# Side-chain preferences of a minibinder against a Bacillaceae group-specific protein

The target is a group-specific protein from Bacillaceae: MFDPTVFENLKVVIEGALYDLDLEGKIVIIDRQDQVDLAKMGRHYHITFRDKSIDQIHTYIDLKMDLDNLVTELRDEEGNPGCVLEIGFVFKLESLDNCPMIQQILTTIWGETRGIQQEISFQYGSQDQYICNNKIVFHRLIHEDHIDDLLEMIDYIIDSIHQLHKVIL

The starting design is a 68-residue minibinder: SRRLRRLYRRRYRAMLRYIEARLRGEELDEELKEELVRDVRRVLRDFGVEDEYEVYIEGDTFIIRRLR

In silico complex, binder last:
């Protein structure tokens, strides 16, 4: 008898890797939430952190598992249950002039097969401060056999933070 | 760590009853939602970490927020 573990195993791997970096003094973990949508029974893990020396960029990792993948695992059905992964780099800009450069930096690091989506928000009347969420979108589910890829992903995240910092100074 | 994995498995197991009820088409009324919160808090208490977490429901979202 097995508990469904795909979500929990991926969550533990991600949180453990980030916690190790926090203990080493390389990053600061800001927030951690584990959520269940009680209407749809979706799972959502959200962790936010920053580089120890860079206050301007807050980074998050979202891990989500929907009901269909949970049912596949619970019933031991044919299929490969997995999770949706999203990464976001959140910072303020005073103008949008550097958004094309930001797009190019992230495309270079993450490759052309990932989606790079820049979500920009501002309060009307305060158009000298934009909040930019720069999302890395994976167009496939993440499965338990991708754990080594998740650990490698952490290095790409750290590199992204450092290269983005150079542009937003 | 091994202890963090045990905590997460125990929390997930405490939630399974409510996940399975929803899979059967049962809606979670306010009494069951309160019971879910209490069951998860009990697991955190058994691991000695209850004060490191907030556990609550906001609308139809069950939230476990780690404070440390």
């Amino acid at each position: 008898m097995f508990d469904p573990t795909v979500f929990e195993n991926l969550k533990v791997v991600i949180e453990g890797a980030l916690y190790d970096l926090d203990l080493e003094g390389k990053i600061v973990i800001i927030d951690r939430q584990d959520q269940v949508d009680l209407a749809k029974m979706g799972r959502h893990y959200h962790i936010t952190f920053r580089d120890k020396s860079i206050d301007q960029i807050h980074t998050y990792i979202d891990l989500k598992m929907d009901l269909d993948n949970l049912v596949t695992e619970l019933r031991d059905e044919e299929g490969n249950p997995g999770c949706v992964l999203e990464i976001g780099f959140v910072f303020k800009l005073e103008s949008l002039d550097n958004c094309p450069m930001i797009q190019q930096i992230l495309t270079t690091i993450w490759g052309e097969t990932r989606g790079i989506q820049q979500e920009i928000s501002f309060q009307y009347g305060s158009q000298d401060q934009y909040i930019c969420n720069n999302k890395i979108v994976f167009h496939r589910l993440i499965h338990e056999d991708h754990i080594d890829d998740l650990l490698e992903m952490i290095d790409y995240i750290i590199d992204s933070i450092h290269q983005l910092h150079k542009v937003i100074l | 760590s091994r202890r963090l994995r045990r905590l997460y498995r125990r929390r997930y197991r405490a939630m399974l009853r409510y996940i399975e009820a929803r899979l059967r088409g049962e809606e979670l009324d306010e009494e069951l939602k309160e019971e879910l919160v209490r069951d998860v808090r009990r697991v955190l208490r058994d691991f000695g970490v209850e004060d490191e977490y907030e556990v609550y429901i906001e609308g139809d979202t069950f939230i476990i927020r780690r404070l440390r």

The target site combines a strand running from Asp31 to Asp37, a loop bearing Leu38 and Ala39, and the strand residues Met41 and Arg43. Neighboring helices supply charged groups, including Glu8, Lys11 and Glu15, and the nonpolar Val12, Leu67, Leu70, Val71 and Leu74.

All structures and effects on binding are computed, and none has been checked by experiment. Each step mutates the best design so far, called the reference, and is judged against it.

## The binder's strands and first helix

The first step changes binder leucine 44 to asparagine and phenylalanine 62 to leucine. The variant outperforms the starting design in silico and becomes the reference. Whereas the start cannot be placed reliably on the target, Leu62 in the binder's second strand now rests against target Val36 and shares a backbone hydrogen bond with it, as paired strands do. Asn44, in the binder's second helix, makes no lasting contact. Leu62 is therefore the likelier contributor, although the mutations are not tested separately.

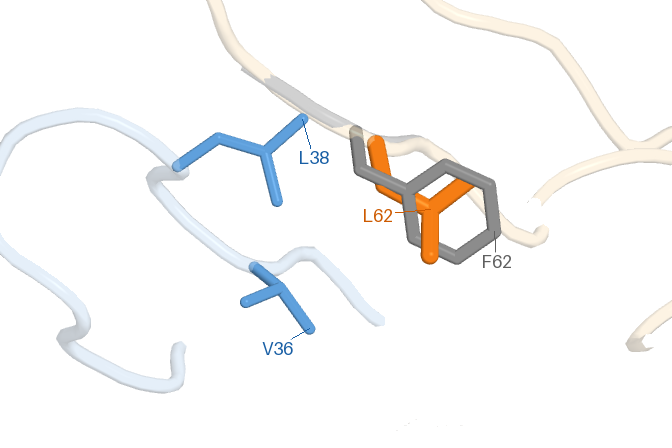
Phenylalanine 62 to leucine, with the old side chain in gray, the new one in orange, and target Val36 and Leu38 in blue. Throughout, dashed lines are the polar contacts of just the one model drawn; some don't hold up in repeat predictions, and the text doesn't count them.

In the binder's first helix, arginine 9 to alanine is combined with tyrosine 12 to tryptophan. The pair ranks higher and is carried forward. Position 9 gives up its salt bridge to target Asp3, while the ring at 12 shifts from target Pro4 and Leu70 to Met1, Phe2 and Asp3. Binder Arg68 also loses a backbone hydrogen bond to target Arg32. The broader indole may bury enough surface to repay these losses, but neither mutation can be credited alone.

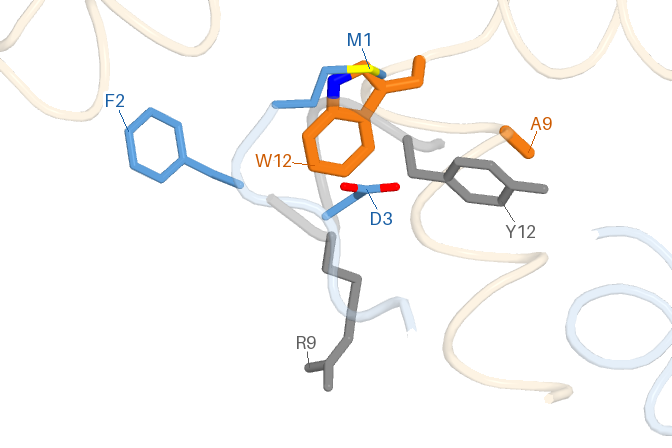
Tyrosine 12 to tryptophan and arginine 9 to alanine near target Met1, Phe2 and Asp3, with the old binder superimposed on the new pose.

Changing binder serine 1 to aspartate and isoleucine 57 to alanine gives a design that ranks far lower, and both are discarded. In the reference, Ser1 only grazes target Asp76, and Ile57, in the first strand, leans on target Leu38. The variant has no dependable placement, so charge repulsion and lost nonpolar packing both remain conjectures.

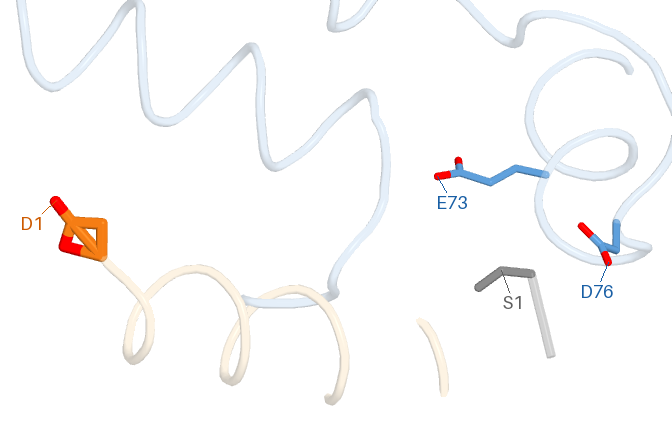
Serine 1 to aspartate, overlaid on the earlier pose beside target Glu73 and Asp76.

Leucine 23 to arginine, in the binder's first helix, is predicted to destabilize the complex. The leucine lies against target Leu67 and Val71, whereas the arginine leaves that patch and approaches target Arg75. Trading hydrophobic contact for a nearby like charge plausibly explains the decline, and leucine stays.

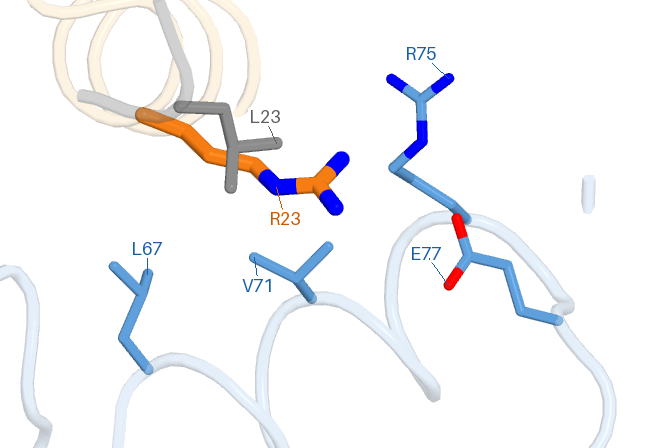
Leucine 23 to arginine among target Leu67, Val71, Arg75 and Glu77.

## Around the target's Leu38 loop

With binder aspartate 60 changed to lysine, the design underperforms in silico and is set aside. Either residue at this loop position touches target Ala39 and forms a backbone hydrogen bond with target Leu38. Elsewhere, binder Arg11 moves near target Lys11, and binder Leu16 meets target Leu74. These mixed changes offer no clear explanation.

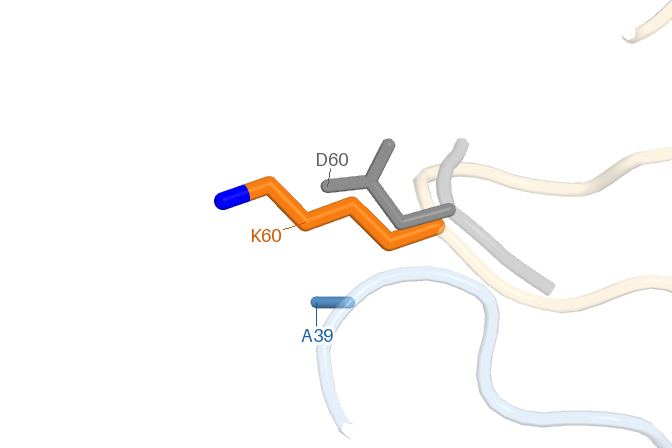
Aspartate 60 to lysine next to target Ala39.

The next step couples lysine 33 to tyrosine, in the binder's second helix, with threonine 61 to histidine, in its second strand. It ranks lower, leaving the reference unchanged. Position 33 contacts target Leu38 as before, but position 61 moves from target Gln35 to Asp37. Binder Arg66 parts from target Tyr19, and binder Arg11 again nears target Lys11. Losing the Gln35 contact may matter, though the paired mutations leave the cause open.

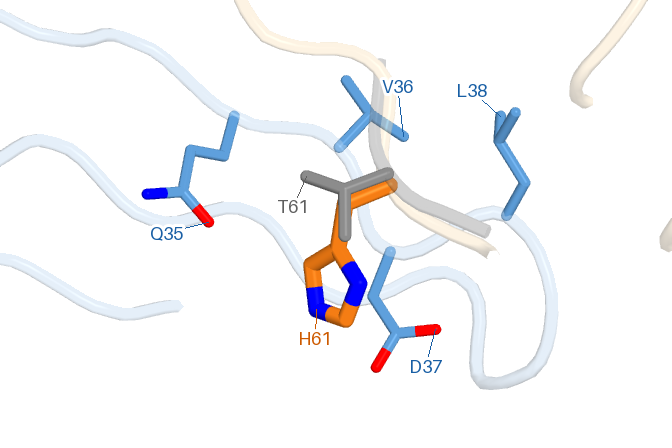
Threonine 61 to histidine alongside target Gln35, Val36, Asp37 and Leu38.

Binder leucine 23 to phenylalanine and leucine 62 to tyrosine together underperform by a wide margin in silico, and neither is kept. In the reference, Leu23 sits on target Leu67 and Val71, and Leu62 on target Val36 and Leu38. With the rings in their place, no convincing binding arrangement emerges. The starting design also has an aromatic residue at 62 and is equally hard to place, suggesting that a ring fits poorly there.

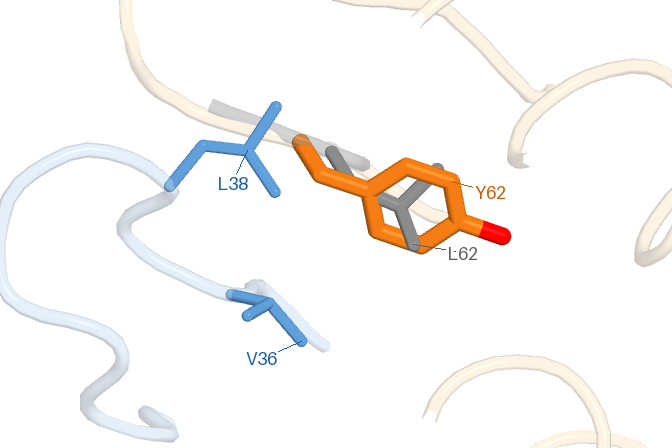
Leucine 62 to tyrosine with target Val36 and Leu38.

## The first helix and its surroundings

Binder arginine 10 to glutamate is predicted to stabilize the complex and enters the reference. Neither residue touches the target consistently, so the effect is presumably indirect, perhaps through reduced repulsion within an arginine-rich helix. Binder Arg5 gains a hydrogen bond to target Asn9. Binder Arg11 approaches target Lys11 and binder Arg66 leaves target Tyr19, but both shifts also occur in a lower-ranking variant and so explain little.

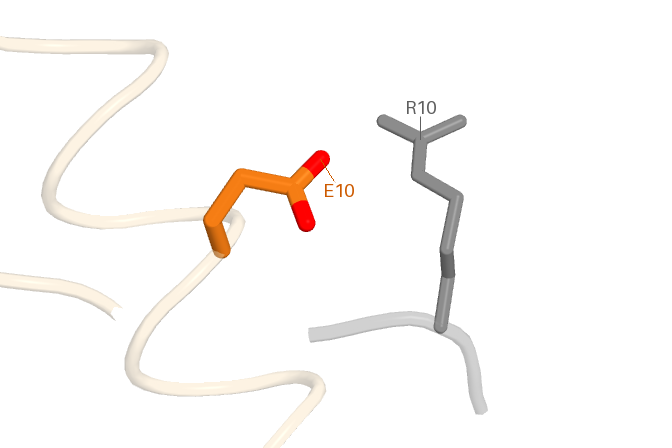
Arginine 10 to glutamate, with the old binder superimposed on the new pose and no target residue near enough to draw.

When binder arginine 13 changes to tyrosine and aspartate 60 to glutamine, the design ranks much lower and is dropped. Tyr13 retains contact with target Phe2 and adds a hydrogen bond to its backbone, while Gln60 preserves the contacts with target Leu38 and Ala39. Binder Arg68 loses a salt bridge to target Asp22, but the contacts hardly account for so large a fall. As with lysine, removing the negative charge at 60 may contribute.

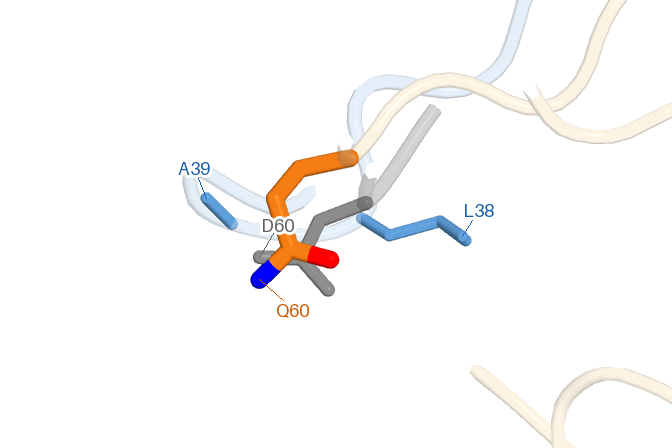
Aspartate 60 to glutamine beside target Leu38 and Ala39.

Methionine 15 to isoleucine, in the binder's first helix, outperforms the reference in silico and is retained. Both side chains meet target Val36, but the shorter, branched isoleucine may fit with less loss of flexibility. Neighboring binder Leu16 now reaches target Leu74. The salt bridge from binder Arg68 to target Asp22 disappears here too, which argues against it as the sole cause of the preceding decline.

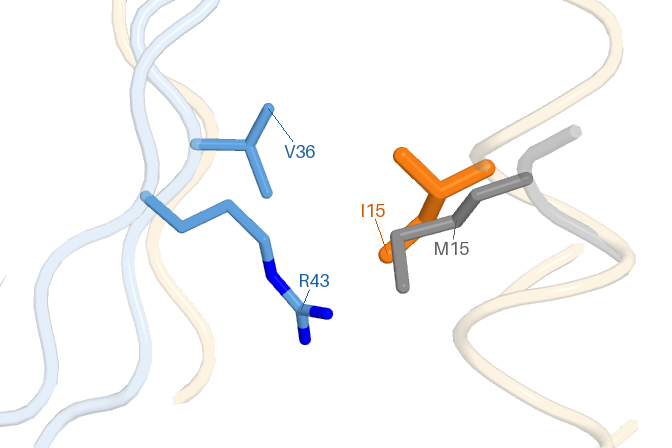
Methionine 15 to isoleucine near target Val36 and Arg43.

Binder isoleucine 15 to histidine, paired with arginine 65 to alanine, is predicted to destabilize the complex greatly, so the reference stands. His15 still touches target Val36, but sets a polar ring against a nonpolar side chain. Arg65 forms a salt bridge with target Asp31 and lies along Gln33, whereas alanine merely brushes target Arg32 and Gln33. Either change could be costly, and added contacts with target Val71 and Leu38 do not compensate.

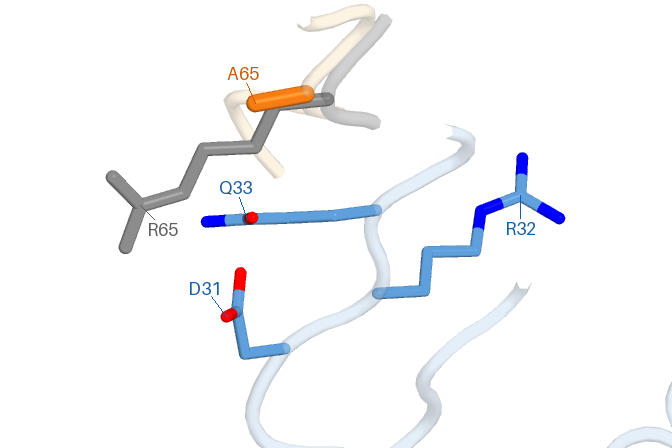
Arginine 65 to alanine opposite target Asp31, Arg32 and Gln33.

A lower rank follows binder tyrosine 8 to aspartate, which is not adopted. The tyrosine covers target Lys11 and Val12 and forms a hydrogen bond with Glu15. Aspartate makes a salt bridge to target Lys11, but lies close to the acidic Glu8 and Asp34. The new ion pair apparently cannot offset both this repulsion and the missing ring.

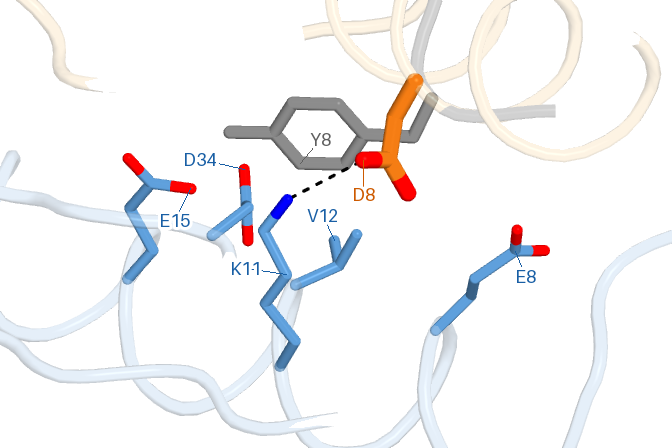
Tyrosine 8 to aspartate amid target Glu8, Lys11, Val12, Glu15 and Asp34.

## The paired strands and nearby loops

Binder glutamate 52 to aspartate and threonine 61 to isoleucine rank higher together, and both join the reference. Loop position 52 has no persistent target contact in either form. Ile61 keeps the threonine's contact with target Gln35 and extends to Asp37. Isoleucine preserves the β-branching that favors strands while adding nonpolar surface, making it the more plausible, though unproven, source of the gain.

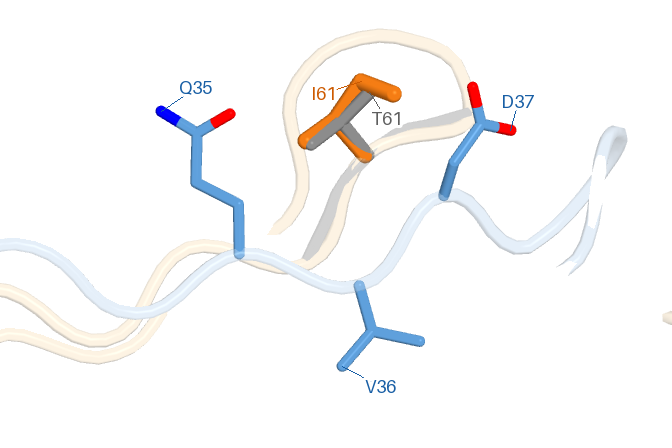
Threonine 61 to isoleucine across from target Gln35, Val36 and Asp37.

Binder aspartate 60 to lysine returns, now with leucine 62 to histidine. The combination underperforms severely in silico and is rejected. In the reference, these positions make backbone hydrogen bonds to target Leu38 and Val36, respectively; the variant cannot be positioned with confidence. Lys60 alone left the pairing intact in an earlier background, so a polar ring at 62 probably adds to the damage.

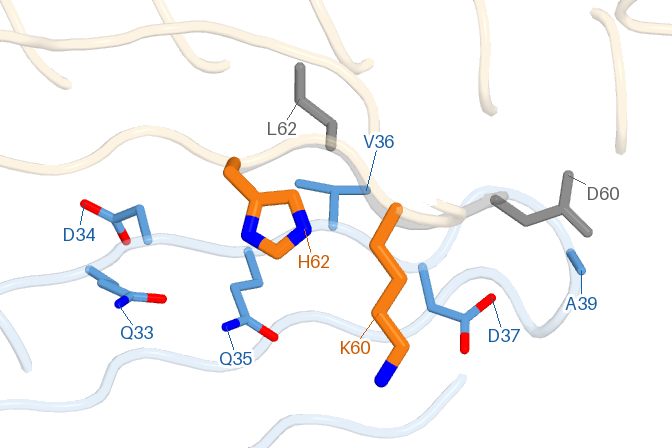
Aspartate 60 to lysine and leucine 62 to histidine, overlaid on the earlier pose with target Gln33 through Asp37 and Ala39.

Changing binder asparagine 44 to alanine and isoleucine 57 to valine leaves the ranking essentially level, and the reference is kept. Position 44 still lacks a regular partner, and position 57 loses only a glancing contact with target Leu38. Binder Arg66 gains a salt bridge to target Glu15 without evident net benefit. These peripheral positions seem to tolerate modest changes.

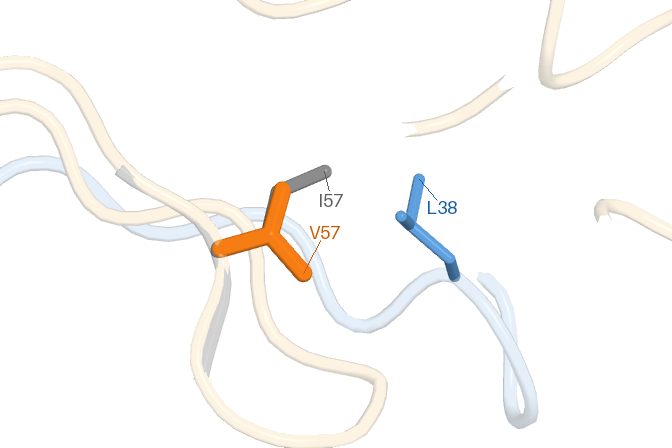
Isoleucine 57 to valine near target Leu38.

In the binder's second strand, arginine 65 to glutamine and arginine 66 to proline are predicted to destabilize the complex, and both arginines remain. Gln65 replaces the salt bridge to target Asp31 with hydrogen bonds to Asp31, Gln33 and the Arg32 backbone. Pro66 still touches target Arg32 and removes a like-charge pairing, but loses the backbone hydrogen bond, consistent with proline's lack of an amide hydrogen. The losses may outweigh the gains, which include a contact between binder Ile63 and target Gln33.

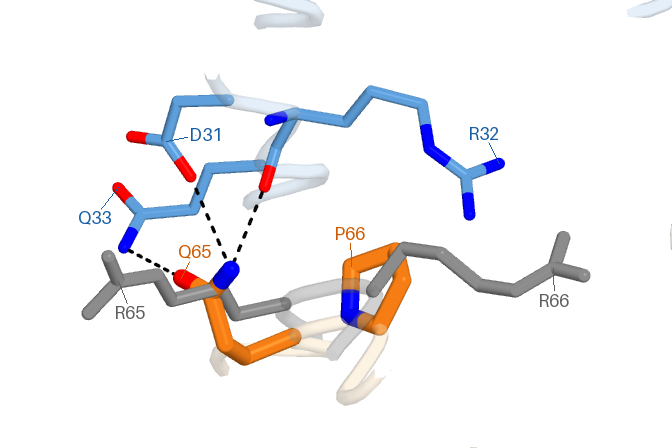
Arginine 65 to glutamine and arginine 66 to proline with target Asp31, Arg32 and Gln33.

Binder leucine 28 to glutamate, together with isoleucine 61 to leucine, ranks far below the reference and is not carried forward. Loop residue 28 loses its hold on target Leu38, and Leu61 keeps target Asp37 but releases Gln35, as His61 did. Binder Leu23 also leaves target Met41. Although binder Tyr18 and Lys33 now reach target Leu38, and binder Trp12 meets target Thr5, these contacts appear to be poor substitutes.

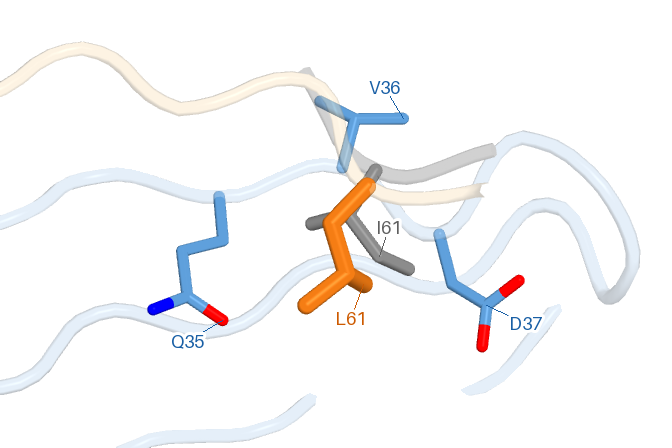
Isoleucine 61 to leucine beside target Gln35, Val36 and Asp37.

## The interface as a whole

The best design ranks far above the start. It carries arginine 9 to alanine, arginine 10 to glutamate, tyrosine 12 to tryptophan, methionine 15 to isoleucine, leucine 44 to asparagine, glutamate 52 to aspartate, threonine 61 to isoleucine and phenylalanine 62 to leucine. Its interface is confidently predicted, with binder Trp12 now lying against target Arg43 and Leu70.

Its sequence is: SRRLRRLYAERWRAILRYIEARLRGEELDEELKEELVRDVRRVNRDFGVEDDYEVYIEGDILIIRRLR

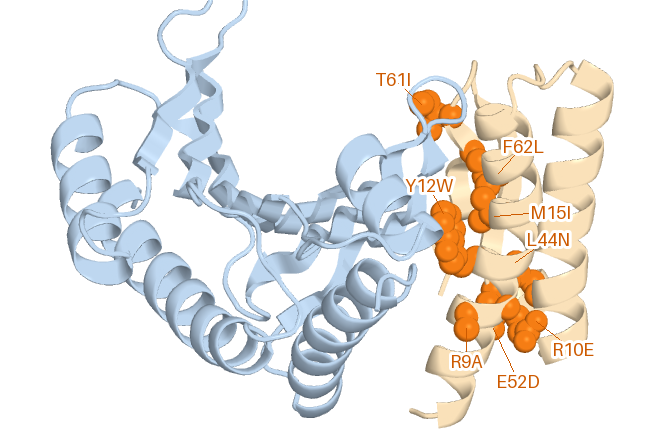
The final complex, with the target in pale blue, the binder in pale orange, and side chains that differ from the start as orange spheres.

The predictions favor a binder that pairs with the target's strand and adjoining loop, through backbone hydrogen bonds from binder positions 60, 62, 64 and 66 to target Leu38, Val36, Asp34 and Arg32. Along this edge they prefer aspartate at 60, a β-branched hydrophobic residue at 61 spanning target Gln35 and Asp37, leucine at 62, and a positive charge at 65 facing target Asp31.

On the binder's first helix, they favor tyrosine at 8, a large aromatic residue at 12, isoleucine at 15 against target Val36, and glutamate over arginine at the noncontacting position 10. Binder Ile19 and Leu23 cover target Met41, binder Leu28 and Leu36 cover target Leu38, and binder Arg22 hydrogen-bonds to the target loop's backbone.

Single mutations argue against aspartate at binder position 8, arginine at 23 and lysine at 60. With less certainty, paired mutations argue against rings at 62, histidine at 15, glutamate at 28, histidine or leucine at 61, loss of the charge at 65, and proline at 66, where the backbone takes part in strand pairing.